Substitutions in a nanobody against a bacterial molybdopterin synthase

The target is the catalytic subunit of bacterial molybdopterin synthase: MTEPVRIQAADFSQDEEIRALKASSKRMGGIATFLGCARDFSEGRSVSEISFDAYGSMALAEMNKLRSEAIERFKLLDARIVHRIGTVKGGDNIVFIAAGAEHRAAAFDGCRWMIDELKQRVPIWKKEITPQGDSWVTPHP

The starting nanobody, numbered sequentially rather than by an antibody scheme: DVQLQESGGGLVQAGGSLRLSCAASGSVTFGDQAGWWRQAPGKEREFVARISRRGYITLADSVKGRFTISIDSAENTLALQMNRLKPEDTAVYYCFAENDRSYWGQGTQVTVSS

This is the structural model for those sequences.
Amino acid sequence: MTEPVRIQAADFSQDEEIRALKASSKRMGGIATFLGCARDFSEGRSVSEISFDAYGSMALAEMNKLRSEAIERFKLLDARIVHRIGTVKGGDNIVFIAAGAEHRAAAFDGCRWMIDELKQRVPIWKKEITPQGDSWVTPHP
Amino acid sequence: DVQLQESGGGLVQAGGSLRLSCAASGSVTFGDQAGWWRQAPGKEREFVARISRRGYITLADSVKGRFTISIDSAENTLALQMNRLKPEDTAVYYCFAENDRSYWGQGTQVTVSS
């Protein structure tokens, strides 16, 4: 079984994540998921590639803490969080969050809370990659 | 059009301090997260500091205890206070802001002499 919290360059499988979540408890009456995907268009222009970067072990540690807090706060049975780093293309997976609970309300609330907190607390950011490789130049309309 | 503008760089002796500022203009704000990266000659850009909309701060290990990041919402500016500077801190410092998309400044040079 994969670790429940991961930062990785490789893609992930939603089916495998859900299967691993269900394996942790047979008391799950509801599972809520969020799949974040790369878009092929942003702010009036086509985007061919997006690169994600994370501040090392600090990002992973914060994601683990976030999972533990979600489980305690929402009385989840289990939760899983996977975020990609490196270059992705439009339509590619970026992040997957799954929350399992006895009942659907806690699952939805925990899943929503986790993605909102991840965006605030975890040092992962994106940058756009141009054909020339000038990903650090501010884009202008 | 430049939407983020850095200032406050310069030459300083080791042990000294500098305060970098980044002003946002137009519709750009320090929305979901904002921060600083730096690039030394011949090296890749490296993370320095970030702050989220709700005030969550992350500092690189190399600058913890020495650098402080803040947002002045009234002035729409991002600041980096750099204390006890070392020659290893010599780099071009870039601010960034991330909302729906990413914005990066043109950079300001910080040089720390021994």

All structures and outcomes here come from computation, not from an assay.

The first mutant combines R50S, S102N and Y103D, and the predicted call is far worse. In the starting nanobody, Arg50 of CDR2 hydrogen-bonds to the target's backbone at Gln120 and Arg121, while Ser102 and Tyr103 of CDR3 bond to the target's Lys126 backbone and Glu43. The mutant has no reliable modelled pose, and no single substitution can be blamed.

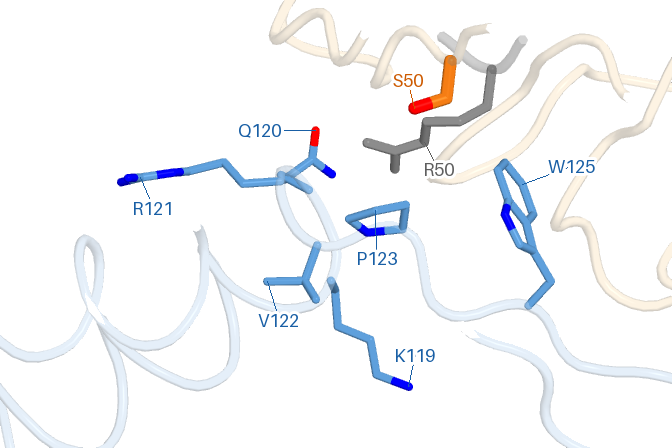
R50S near target Gln120, Arg121 and Pro123, with the old side chain gray, the new one orange and target residues blue. Dashes in these pictures mark polar contacts in a single prediction; the text counts only contacts that most of the models share.

It would seem that S102P alone leaves predicted affinity far lower. Proline has neither a hydroxyl nor a backbone NH, so it cannot replace serine's hydrogen bond to the target's Lys126 backbone. That may matter in this version of CDR3, though the placement is too uncertain to tell.

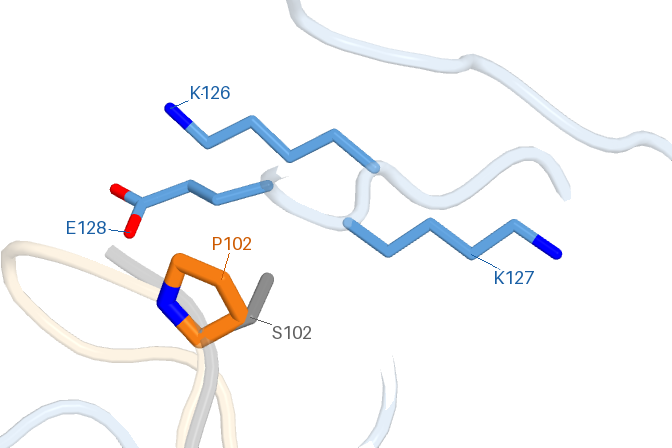
S102P laid onto the earlier design's pose, beside target Lys126, Lys127 and Glu128.

With D100S installed, the nanobody is expected to be about an equivalent binder. CDR3's Asp100 forms a salt bridge with target Arg39 but sits near the like-charged Glu43. Serine gives up both the attraction and the repulsion, which may cancel, and keeps the backbone bond to target Lys126. The starting design stays.

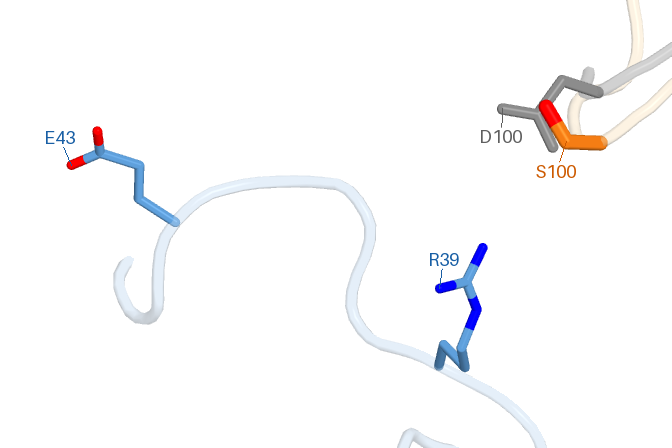
D100S with target Arg39 and Glu43.

Now, when it comes to Q33W, R50Q and R53W together, predicted binding gets far worse, with no dependable pose. Tryptophan is unlikely to reproduce the bond from CDR1's Gln33 to the target's Ile124 backbone, and glutamine lacks Arg50's reach. The nanobody's Arg53 only grazes the target. The individual effects cannot be separated.

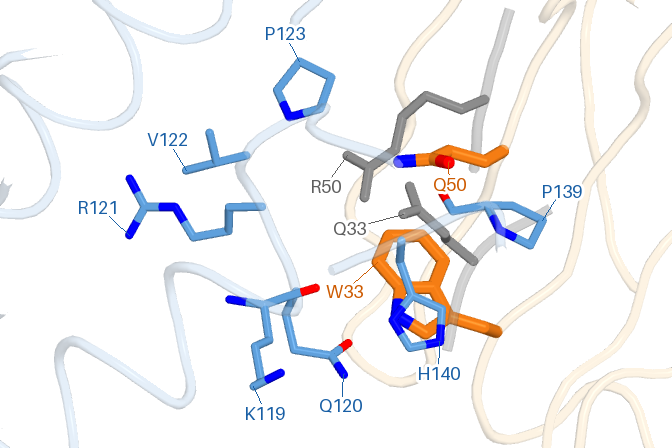
Q33W and R50Q near target residues Lys119 through Pro123.

For R50F, the predicted call is far worse, and the complex cannot be placed with confidence. Arg50 lies against target Pro123 while donating hydrogen bonds to backbone carbonyls at the end of a helix. Phenylalanine offers a surface but no donors, which suggests that this site needs arginine's polar tip.

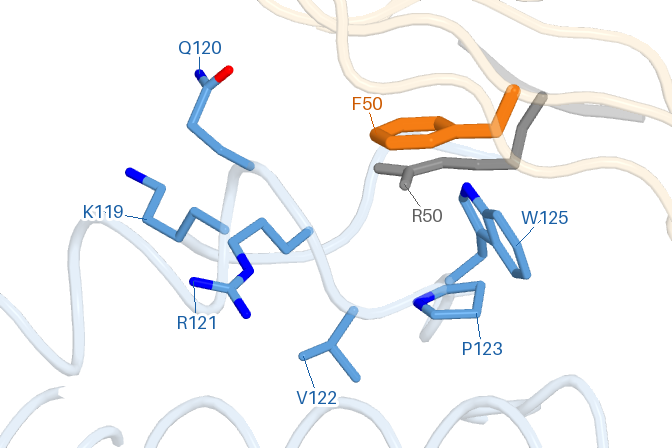
R50F near target Gln120, Arg121 and Pro123.

It would seem that R53K, R54H and R101H leave predicted affinity about where it was. Lys53 remains peripheral, and His54 loses CDR2's salt bridge to target Glu117. In CDR3, His101 removes a positive charge near target Arg45 and bonds to target Glu128. Gains and losses may offset each other, and none of these substitutions is kept.

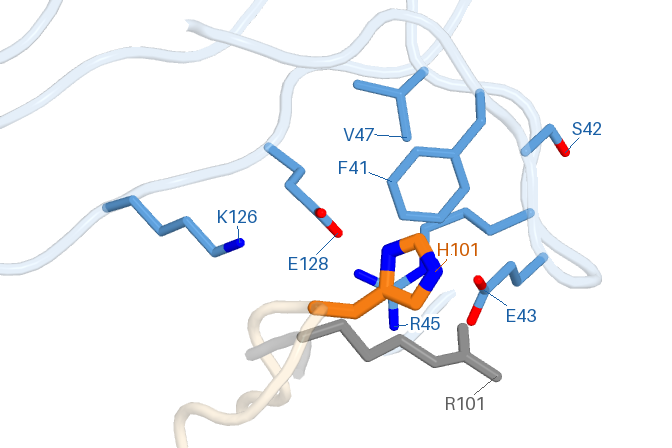
R101H among target Glu43, Arg45 and Glu128.

With Y56W, N99Y and R101W installed, the nanobody is predicted to be a superior binder. Trp56 rests on target Gln120 and Arg121 as tyrosine did, and Tyr99 makes only glancing contact. Trp101 removes the repulsion with target Arg45 and spreads across target Ser42, Glu43, Arg45, Val47, Glu128, Thr130 and Ser135, while the nanobody's Ser102 gains bonds to Glu128. The broad indole ring is a plausible cause, though it is not tested alone. This becomes the best design so far.

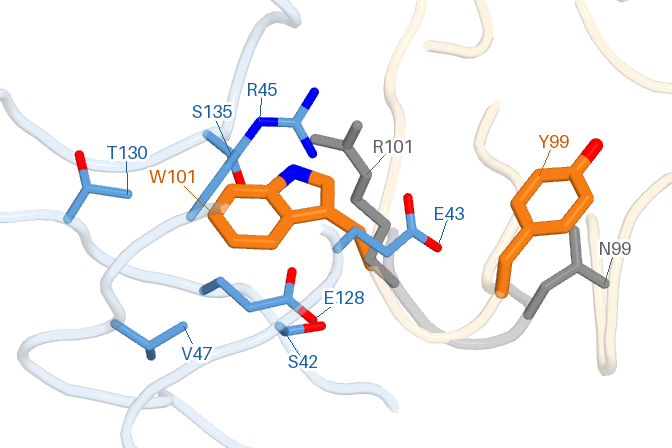
R101W and N99Y, with target residues including Glu43, Arg45, Val47 and Glu128.

Now, when it comes to F96L, predicted binding gets better. Phe96, at the base of CDR3, has no steady target contact, and leucine just brushes target Trp125. The nanobody's Arg50 also regains contact with target Pro123. These small changes explain little, though the smaller side chain may let the surfaces settle together. Leu96 joins the best design so far.

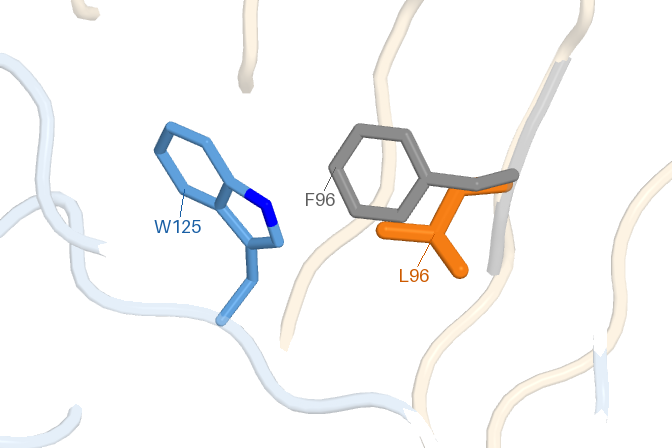
F96L beside target Trp125.

For S52V, the predicted call is far worse, with no trustworthy pose. Ser52 of CDR2 sits against target Gln120 and hydrogen-bonds to both its side chain and its backbone. Valine removes the hydroxyl and adds a branch, probably a poor fit for a tight polar site.

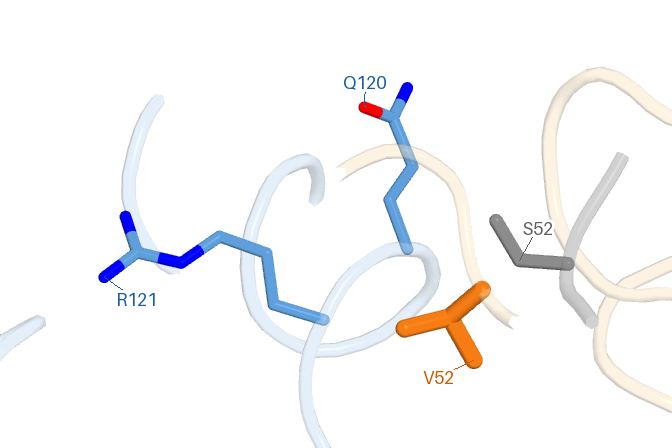
S52V beside target Gln120 and Arg121.

It would seem that S52R, L59Y and Y103F leave predicted affinity far lower. Arginine may crowd Ser52's site, and phenylalanine lacks the hydroxyl with which Tyr103 bonds to target Glu43 and Arg45. The nanobody's Leu59 only skims target Tyr55 and Met58. The pose is unresolved, as is each substitution's share of the loss.

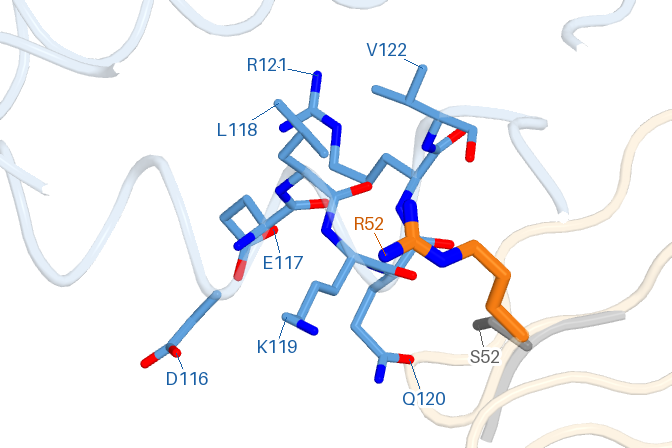
S52R laid onto the earlier design's pose, near target residues Asp116 through Val122.

With D100L installed, the nanobody is expected to be a far inferior binder, and its placement becomes uncertain. Asp100 now bonds to target Ser42 as well as pairing with Arg39, and leucine's side chain can do neither. Since serine is tolerated in the starting design, the problem may be hydrophobic bulk in a polar site more than lost charge.

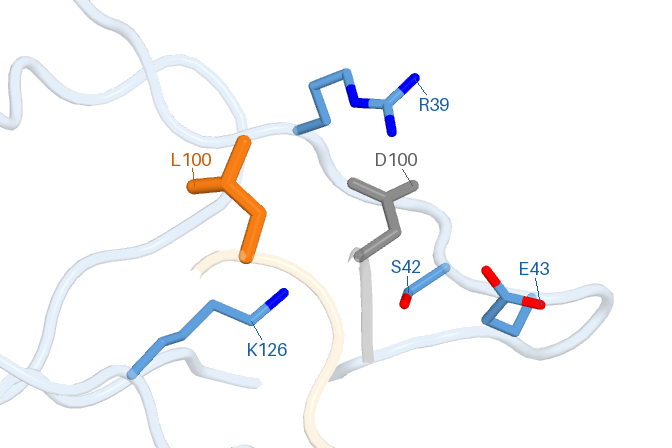
D100L among target Arg39, Ser42, Glu43 and Lys126.

Now, when it comes to R54L, predicted binding gets worse. Leucine keeps the backbone bond and side-chain contact with target Gln120 but loses the salt bridge to Glu117. That charge pair therefore seems useful, and its loss in the earlier His54 mutant may be masked by the accompanying substitutions.

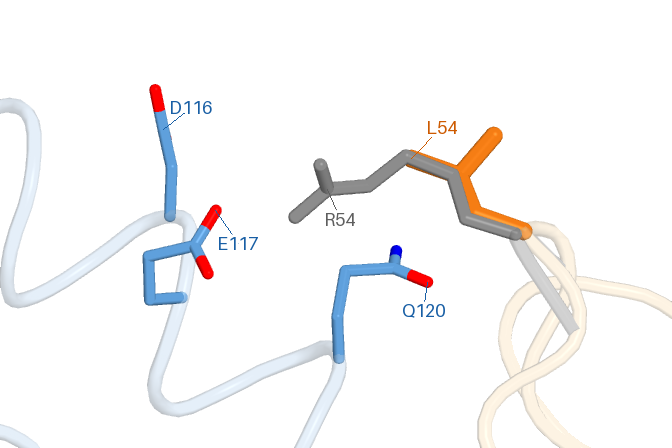
R54L near target Asp116, Glu117 and Gln120.

For R54K, D100E and Y103W together, the predicted call is worse. Each is chemically conservative, yet Lys54 misses target Glu117, and Trp103 leans on target Arg45 without tyrosine's hydrogen bonds. Glu100 keeps the salt bridge to target Arg39 but loses its side-chain bond to Ser42 and brings its charge near Glu43. Any of these could contribute.

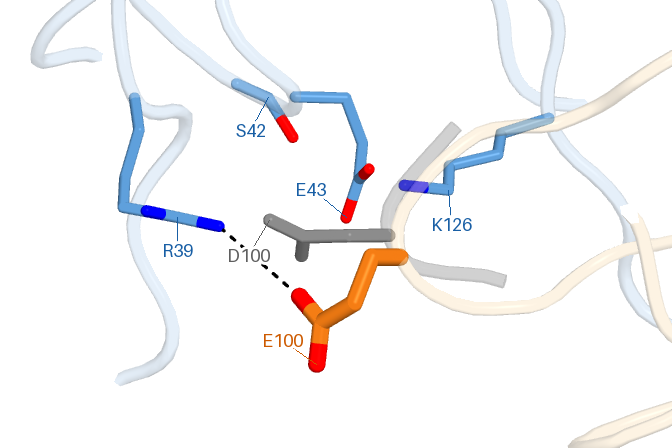
D100E among target Arg39, Ser42, Glu43 and Lys126.

It would seem that S102P, now made in the best design so far, leaves predicted affinity higher. Proline trades serine's hydrogen bonds for close contact along the target strand at Lys126, Glu128 and Ile129. The nanobody's Asp100 and Trp101 form new bonds to the target's Glu43 and Ser42, respectively. The same substitution fares badly in the starting design, so proline may stabilize a loop shape that becomes useful only after the intervening changes. Pro102 is carried forward.

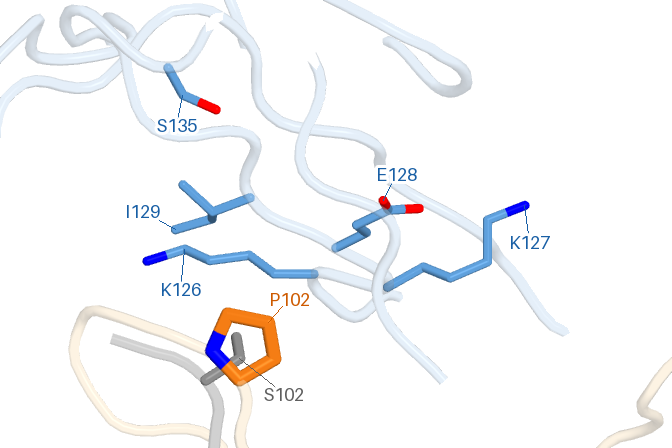
S102P beside target Lys126, Glu128 and Ile129.

With R53K installed, the nanobody is predicted to be about an equivalent binder. Both side chains are positive and only graze target Gln120, so little seems to be at stake at this CDR2 position. Arg53 stays.

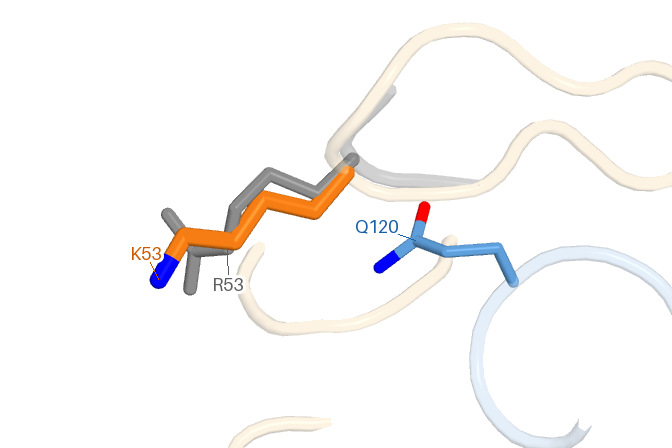
R53K near target Gln120.

Now, when it comes to W56Y, predicted binding stays about where it was. Either aromatic ring covers target Gln120 and Arg121. This reversion suggests that the earlier triple mutant owes its gain mainly to Trp101, Tyr99 or both. Trp56 stays.

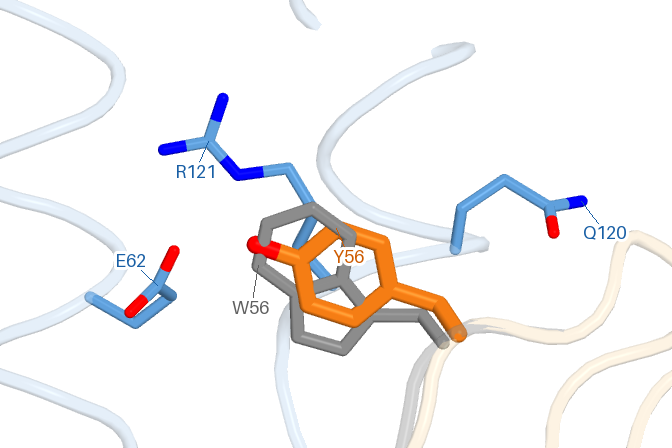
W56Y with target Glu62, Gln120 and Arg121.

For S52D, the predicted call is far worse, with no credible pose. Aspartate is polar, but it is larger than serine, charged, and unable to donate a hydrogen bond to target Gln120. Together with the valine and arginine mutants, it points to a need for a small, neutral hydroxyl.

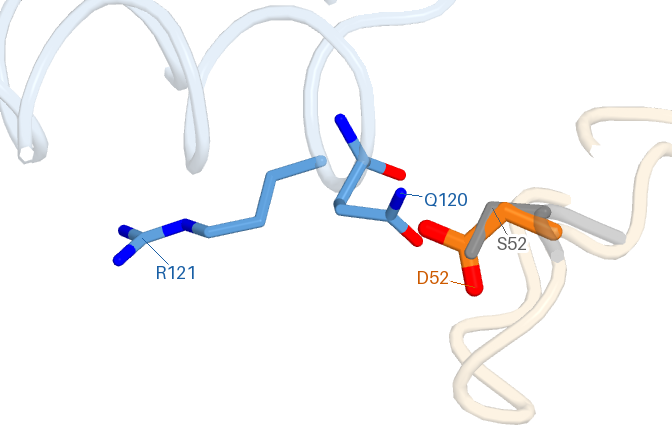
S52D laid onto the earlier design's pose, beside target Gln120 and Arg121.

The best design overall carries Y56W, F96L, N99Y, R101W and S102P. It has a confidently modelled interface and is predicted to bind far better than the starting nanobody.

Its sequence is: DVQLQESGGGLVQAGGSLRLSCAASGSVTFGDQAGWWRQAPGKEREFVARISRRGWITLADSVKGRFTISIDSAENTLALQMNRLKPEDTAVYYCLAEYDWPYWGQGTQVTVSS

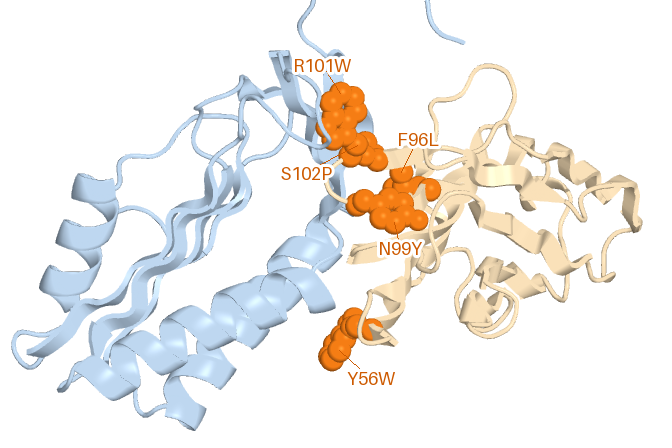
The final complex, with the target pale blue, the nanobody pale orange and side chains that differ from the start as orange spheres.

The predictions favor a binder whose CDR2 meets the target's helix end with precise polar contacts: Arg50 to the Gln120 backbone, a small Ser52 against Gln120, and Arg54 paired with Glu117. Nanobody position 56 accepts tyrosine or tryptophan, and position 53 arginine or lysine. Target Trp125 is surrounded by the nanobody's Gln33, Trp37, Phe47, Leu96 and Glu98, and of these only position 96 is varied alone, with leucine preferred over phenylalanine.

In CDR3, the predictions favor a compact polar residue at 100 near target Arg39, a broad aromatic at 101 against the target loop from Ser42 to Val47, and probably tyrosine's hydroxyl at 103 for target Glu43. Proline at 102 suits the target's Lys126 to Ile129 strand, but only in the improved background. The changes to avoid are replacing the nanobody's Arg50 or Ser52, giving up the salt bridge at 54, and putting hydrophobic bulk at 100.